# Reshaping a nanobody against a putative acetyltransferase

A phenylalanine on a target loop sits at the heart of this site, surrounded by nanobody side chains. The target is a putative acetyltransferase from Gammaproteobacteria. All structures and binding outcomes here are computed, not measured.

Target: MYLLTNDEMAFGFIVGVGNTANRNKHCMSLVIGLLQAVTGQGFGKELVNKLEGWAISHGYSRLELTVMQHNERAKRLYESCGFEVEGLKRHSLVVDGEYVNELYMSKLLTA

Starting nanobody: QVQLVESGGSLVQPGGSLRLSCAASGRTDGILAMGWFRQAPGKEREFVAAISLVFGTTNYADSAKGRFTLSRDNTKNTVYLQMNSLKPDDTAVYYCAAMAFIRYRRRYYIESYWGQGTQVTVSS

Backbone model:
């Protein structure tokens, strides 16, 4: 498990979760958190770029994540970083008593 | 999950000092950062100060630099905001905020939490 953040920004975090099996140790899963008061200032893209650089230097060749289908701000952030949608997870979450879909997104890394 | 309780808000005269505290309870082992925001009547909530527990760094808004000091007590999961040289423009509800990395049902999340707020009034 790897934790990255922008040290100029106490409320913006990205976490990379690695894998140990030979067949998938090249993959890293991302979890990102930003407080609403700091969103829209480009900090999310900066965090993703820092994690990508770290991941490349440590032998990862694939980043992956899920995002709520209706979270257009996050989806646009990831697309701007070169992530692509790979699929739909139907009813993978319950939020406020309602089923929510998630999108699978990934980025293939080049060294 | 994580509960935040602020205290210390009061009425003070301009130039006065006040110390706010925010105690975190519940599942506190994943807390990544804690800090303070404020909201004056009719305005948007704005950042005041925060400490990253991961990096040990403290950040201040320009309006707080030189007058406010953020500190913490790790044994009590508590952060303090020492506010000096208070001005009427500092009048607001002050909110504690935290971000935590949590695991729930075999998934990982970064979640934000807010306190209920404590009123600070600076008036002559």
């Amino acid at each position: 498990m790897y934790l990255l953040t922008n040290d100029e920004m106490a409320f913006g975090f990205i976490v990379g979760v690695g894998n140990t099996a030979n067949r998938n140790k090249h993959c890293m899963s991302l979890v990102i958190g930003l407080l609403q008061a700091v969103t829209g200032q480009g900090f999310g893209k900066e965090l993703v770029n820092k994690l990508e650089g770290w991941a490349i230097s440590h032998g990862y060749s694939r980043l992956e994540l899920t995002v709520m289908q209706h979270n257009e701000r996050a989806k646009r952030l990831y697309e701007s970083c070169g992530f692509e949608v790979e699929g739909l997870k139907r009813h993978s979450l319950v939020v406020d008593g309602e089923y929510v879909n998630e999108l699978y997104m990934s980025k293939l890394l080049t060294a | 999950q994580v509960q935040l309780v602020e205290s210390g808000g009061s009425l003070v005269q301009p130039g006065g000092s006040l110390r706010l505290s925010c105690a975190a309870s519940g599942r506190t082992d994943g807390i990544l950062a804690m800090g303070w925001f404020r909201q004056a009547p009719g305005k948007e909530r704005e950042f005041v100060a925060a400490i990253s527990l991961v990096f040990g760094t403290t950040n201040y808004a320009d309006s707080a630099k030189g007058r406010f000091t953020l500190s913490r007590d790790n044994t009590k999961n508590t952060v303090y905001l020492q506010m000096n040289s208070l001005k009427p423009d500092d009048t607001a509800v002050y909110y504690c905020a935290a971000m935590a990395f949590i695991r729930y049902r075999r998934r990982y999340y970064i979640e934000s939490y807010w306190g209920q707020g404590t009123q600070v009034t600076v008036s002559s």

Numbering runs sequentially along each chain, without an antibody scheme. Target Phe11 initially meets binder Ala33, Phe37, Phe47, Ala50, Ala97 and Met99, drawn from the framework and the three binding loops, CDR1 to CDR3. Each trial swaps binder residues in the template, the best design so far, and is judged against it.

## Trial 1: Ala33 to Val, Ser112 to Arg

Predicted binding is reduced. In the template, CDR1's Ala33 rests on target Phe11 and Phe13, while CDR3's Ser112 grazes target Leu35. Larger side chains may crowd these spots, but the variant cannot be placed reliably enough to tell.

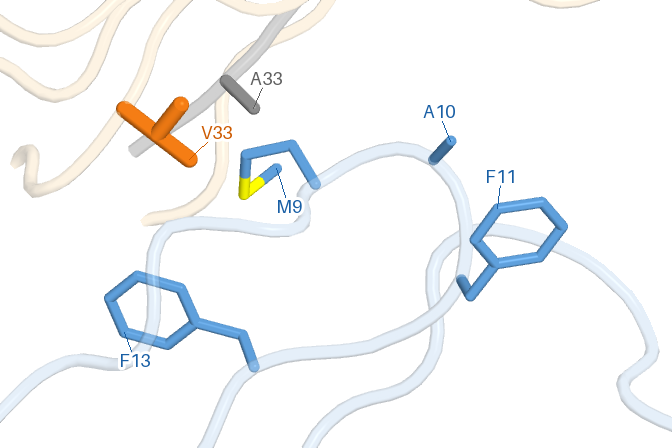
Ala33 to Val near target Met9, Ala10, Phe11 and Phe13, with the old side chain gray, the new orange and target residues blue. Only one of the repeated predictions is pictured each time, with dashes for its possible hydrogen bonds; some don't hold up in repeat predictions, and the text doesn't count them.

## Trial 2: Ala33 to Ser, Arg105 to Gly

Predicted affinity rises, and this becomes the template. Binder Ser33 stays against target Phe13 and adds a hydrogen bond to the target's Ala10 backbone. Elsewhere, binder Asn59 and Tyr109 gain hydrogen bonds to the target's Glu8 backbone and Glu102, respectively. CDR3 position 105 makes no lasting contact either way, so serine's small hydroxyl is the likelier contributor, though it is not tested alone.

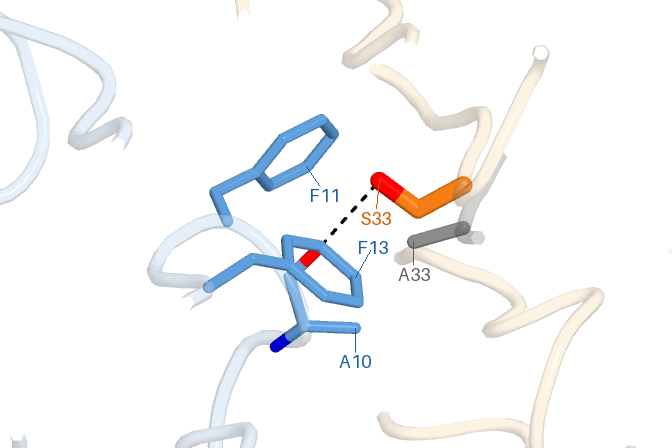
Ala33 to Ser beside target Ala10, Phe11 and Phe13.

## Trial 3: Phe101 to Leu, Ser112 to Ala

Computed binding goes down. CDR3's Phe101 lies against target Val15, which the smaller leucine hardly reaches, while binder position 112 still only brushes target Leu35. Binder Tyr109 also loses its hydrogen bond to target Glu102. Neither swap is kept.

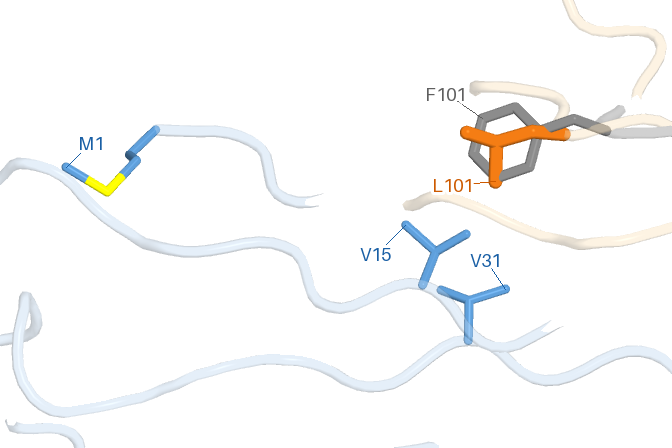
Phe101 to Leu near target Met1, Val15 and Val31.

## Trial 4: Ala50 to Val, Phe101 to Asn

This pair is predicted to be harmful, and no dependable complex emerges. Valine may crowd target Phe11, which CDR2's Ala50 touches, and polar asparagine may be a poor partner for target Val15.

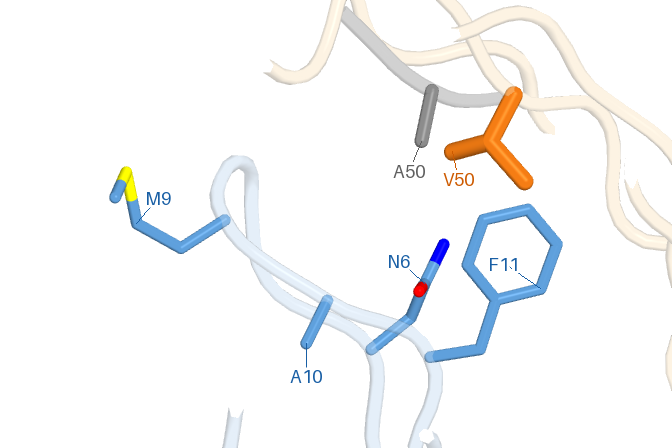
Ala50 to Val near target Met9, Ala10 and Phe11.

## Trial 5: Ser33 to Asp, Ala97 to Gly

The swaps are predicted to diminish binding. Aspartate bonds to the target backbone at Phe11 instead of Ala10. Glycine removes a CDR3 methyl group from target Phe11, and binder Phe47 loses target Met9 and Phe11, suggesting a looser enclosure around the ring.

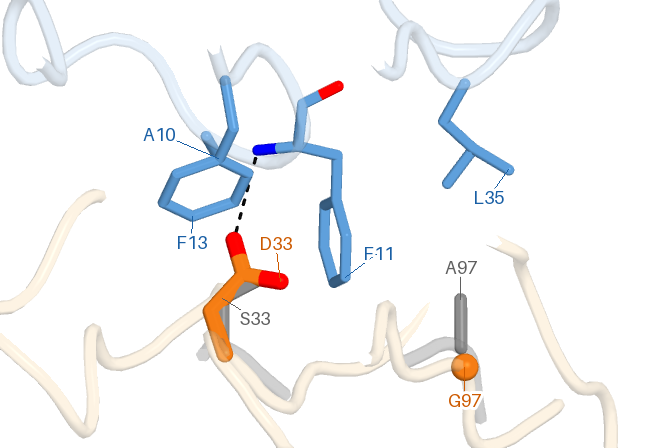
Ser33 to Asp and Ala97 to Gly near target Ala10, Phe11 and Phe13.

## Trial 6: Leu32 to Arg, Val54 to Lys

Predicted affinity falls sharply. CDR1's Leu32 leans on target Phe13, which CDR2's Val54 skims. The variant has no trustworthy placement, but two positive charges probably suit this hydrophobic patch poorly.

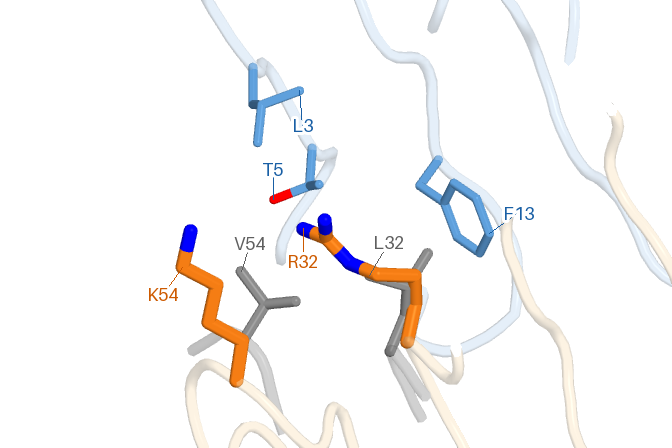
Leu32 to Arg and Val54 to Lys near target Leu3, Thr5 and Phe13.

## Trial 7: Leu53 to Phe, Phe101 to Leu

Predicted binding is essentially unchanged, so the template stays. CDR2 position 53 makes no stable contact with either side chain, and binder Leu101 gives up target Val15. New contacts, from binder Tyr104 and Tyr109 to target Val95 and Thr66 respectively, may compensate.

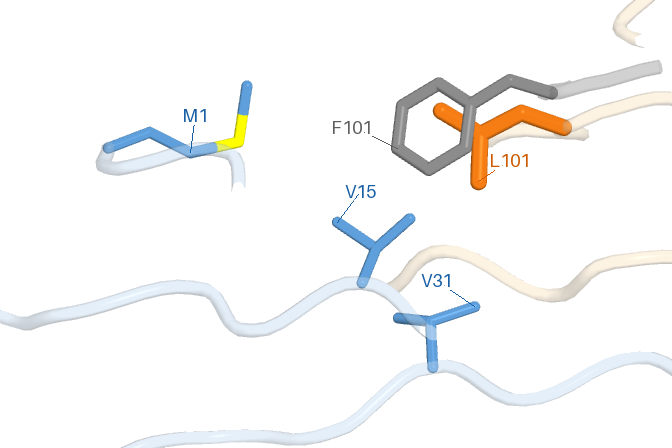
Phe101 to Leu beside target Met1, Val15 and Val31.

## Trial 8: Gly35 to Asn, Ser52 to Ile, Tyr108 to Glu, Ser112 to Pro

Together these are predicted to be harmless, without a gain worth keeping. Binder Asn35 bonds to the target's Met9 backbone, Ile52 covers target Ala10 and Phe13, and Pro112 meets target Leu35, while Glu108 remains peripheral. However, binder Ala50 and Ala97 both release target Phe11, perhaps cancelling these additions.

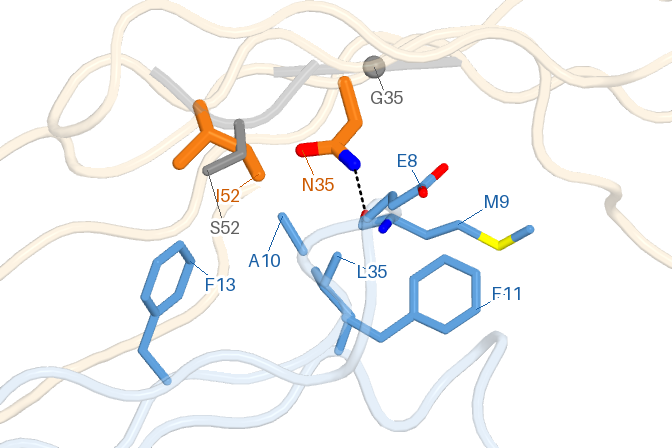
Ser52 to Ile and Gly35 to Asn near target Met9, Ala10, Phe11 and Phe13.

## Trial 9: Ala97 to Arg, Phe101 to Leu, Arg107 to Asn, Ile110 to Leu

Computed binding goes down steeply, leaving no credible complex. All four CDR3 positions engage the target in the template. Arginine may not fit against target Phe11, and asparagine cannot replace binder Arg107's salt bridge to target Glu102, but no single swap can be blamed.

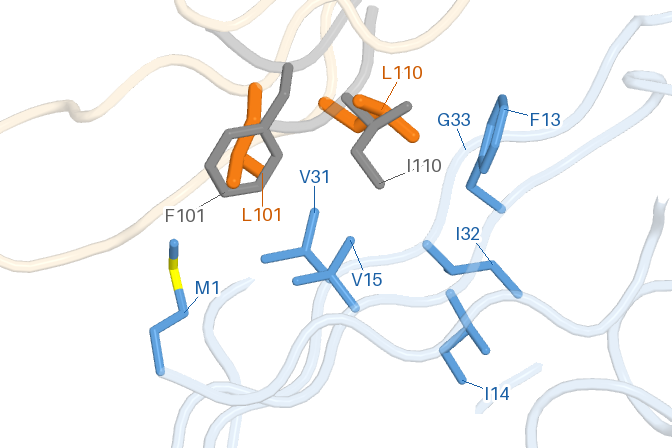
Ile110 to Leu and Phe101 to Leu near target Phe13, Val15 and Val31.

## Trial 10: Ser33 to Gly, Ser112 to Ala

Predicted affinity falls. Without a side chain, binder position 33 loses its bond to target Ala10, and binder Phe47 slips off target Phe11. Binder Ala112 grazes target Leu35 as serine does, but its presence in trial 3 too leaves it under suspicion.

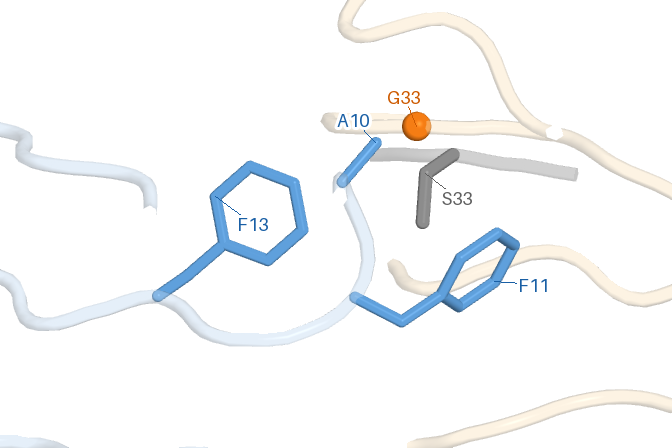
Ser33 to Gly beside target Ala10, Phe11 and Phe13.

## Trial 11: Leu32 to Val, Tyr109 to Met

Predicted binding is reduced. Valine preserves the contact with target Phe13. In CDR3, however, methionine loses tyrosine's hydrogen bond to target Glu102 and its contacts with target Met68 and Leu93, plausibly the costlier change.

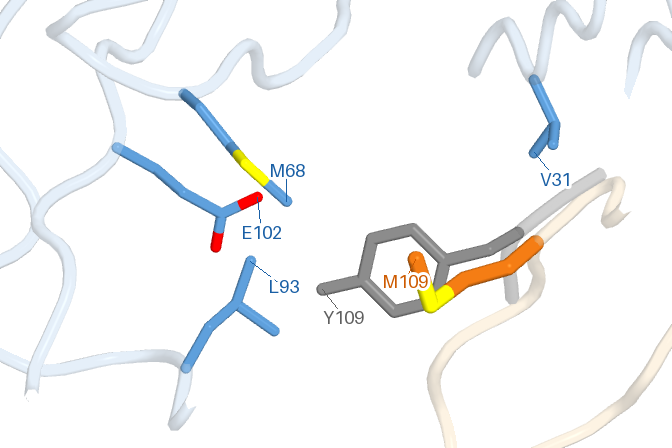
Tyr109 to Met near target Val31, Met68, Leu93 and Glu102.

## Trial 12: Ala50 to Gly, Ser52 to Asn, Phe55 to Leu, Ile110 to Phe

This set is predicted to boost binding and becomes the template. In CDR2, Asn52 replaces serine's faint contacts with hydrogen bonds to the target's Thr5 and Met9 backbone. Binder Leu55 reaches beyond target Thr5 to Asn6 and Asp7, while binder Gly50 eases off target Phe11.

In CDR3, Phe110 retains isoleucine's contacts with target Phe13, Val31, Ile32 and Gly33 and adds Ile14 and Val15. A broad ring plausibly suits these hydrophobic strands, and an amide the exposed loop backbone, but the credit belongs to the set.

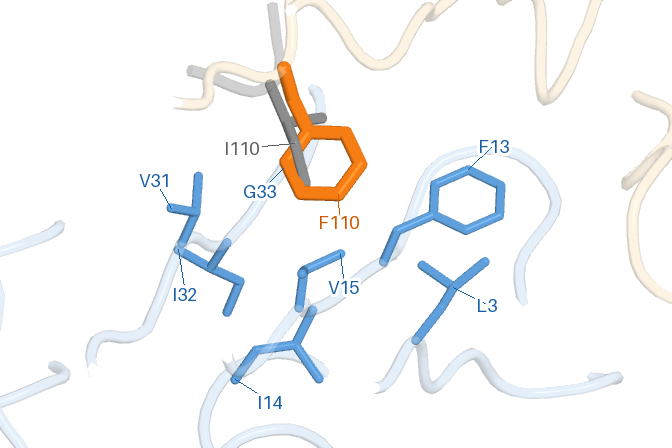
Ile110 to Phe near target Phe13, Ile14, Val15, Val31, Ile32 and Gly33.

## Trial 13: Ser33 to Asp, Tyr109 to Gln

The pair is predicted to be harmful. Aspartate again shifts the backbone bond from target Ala10 to Phe11, and binder Asn52 loses its bond to target Met9. Binder position 109 is marginal before and after, so a charge beside the target's aromatic rings seems the likelier problem.

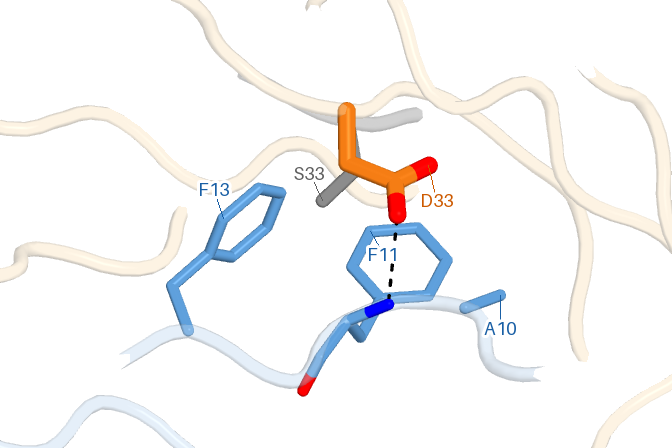
Ser33 to Asp beside target Ala10, Phe11 and Phe13.

## Trial 14: Met99 to Tyr, Arg107 to Tyr

Computed binding holds about level, and the template stands. Binder Tyr99 keeps most of methionine's hydrophobic contacts and bonds to the target's Leu34 backbone. Binder Tyr107 forfeits the salt bridge to target Glu102 but removes a positive charge near target Lys89. These effects may balance.

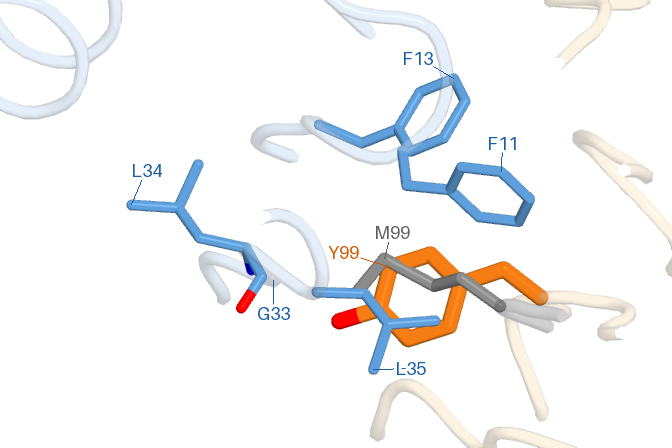
Met99 to Tyr near target Phe11, Phe13, Leu34 and Leu35.

## Trial 15: Met34 to Trp, Gly35 to Lys, Asn52 to Thr, Tyr108 to Phe

Predicted binding is greatly reduced, and the variant's placement is uncertain. CDR1's Met34 and Gly35 border target Phe11, where bulk and charge may not fit. The other swaps put at risk binder Asn52's hydrogen bonds and Tyr108's contacts with target Met1 and Val17.

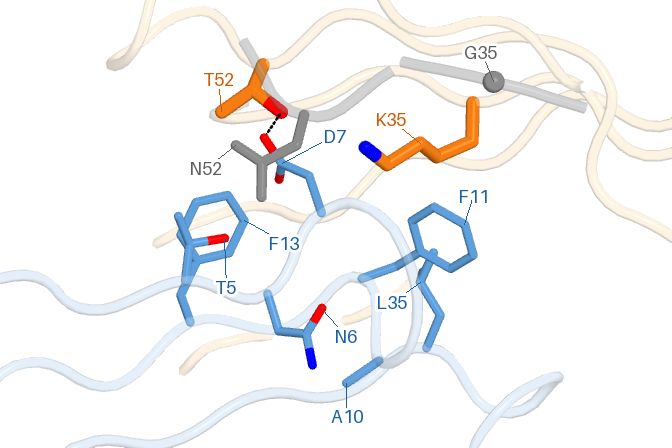
Asn52 to Thr and Gly35 to Lys near target Thr5, Phe11 and Phe13.

## Trial 16: Phe101 to Leu, Tyr104 to Leu

These swaps are predicted to be helpful, and both enter the template. Unlike in trials 3 and 7, binder Leu101 holds target Met1 and Val15, just as the template's phenylalanine does. CDR3 position 104 has no persistent contact before or after, so the contacts do not explain the gain.

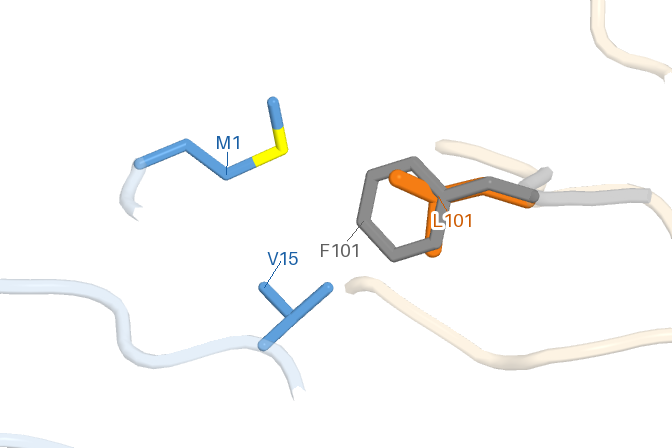
Phe101 to Leu beside target Met1 and Val15.

## Trial 17: Leu53 to Phe, Met99 to Glu

Predicted affinity falls steeply, with no reliable complex. Binder Met99 nestles among target Phe11, Phe13, Gly33, Leu34 and Leu35, where burying a carboxylate should be costly. Binder Phe53 appears tolerated in trial 7, which points toward glutamate as the cause.

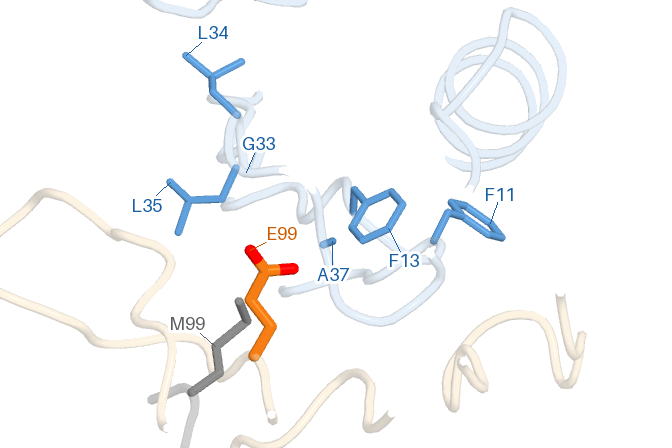
Met99 to Glu near target Phe11, Phe13, Leu34 and Leu35.

## The resulting design

The best design comes from trial 16: QVQLVESGGSLVQPGGSLRLSCAASGRTDGILSMGWFRQAPGKEREFVAGINLVLGTTNYADSAKGRFTLSRDNTKNTVYLQMNSLKPDDTAVYYCAAMALIRLGRRYYFESYWGQGTQVTVSS

It carries Ala33 to Ser, Ala50 to Gly, Ser52 to Asn, Phe55 to Leu, Phe101 to Leu, Tyr104 to Leu, Arg105 to Gly and Ile110 to Phe. Predicted binding is greatly improved over the start, with moderate confidence in the modelled interface.

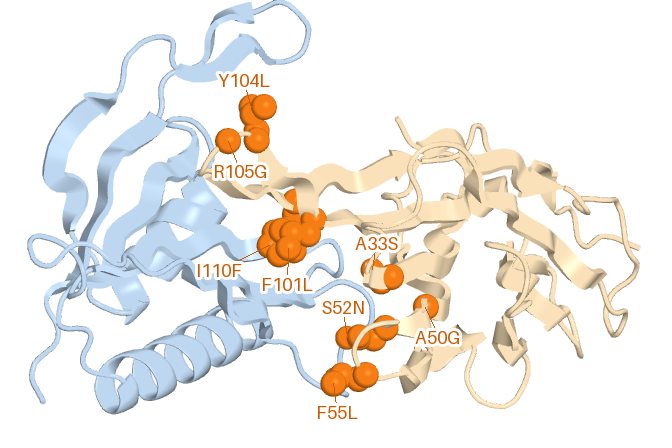
The final complex, with the target pale blue, the binder pale orange and changed side chains as orange spheres.

## What this target wants

The predictions favor a hydrophobic enclosure for target Phe11, Phe13 and Leu35, built from binder Leu32, Phe37, Phe47, Ala97, Met99 and Trp114. Along the target's strands they favor an aromatic ring at binder position 110 and a hydrophobic residue at 101, where leucine's outcome varies with the accompanying swaps.

Compact, neutral hydrogen bonders, binder Ser33 and Asn52, appear to suit the backbone of target Ala10 and Met9, with binder Leu55 covering the neighboring stretch of loop. Binder Arg107 pairs with target Glu102, though it seems replaceable when binder position 99 becomes tyrosine.

The predictions disfavor charge around the target's two phenylalanines, at binder positions 32, 33, 35, 54, 97 and 99, as well as valine at 33 or 50 and glycine at 33 or 97. Since every trial combines swaps, these preferences remain inferences.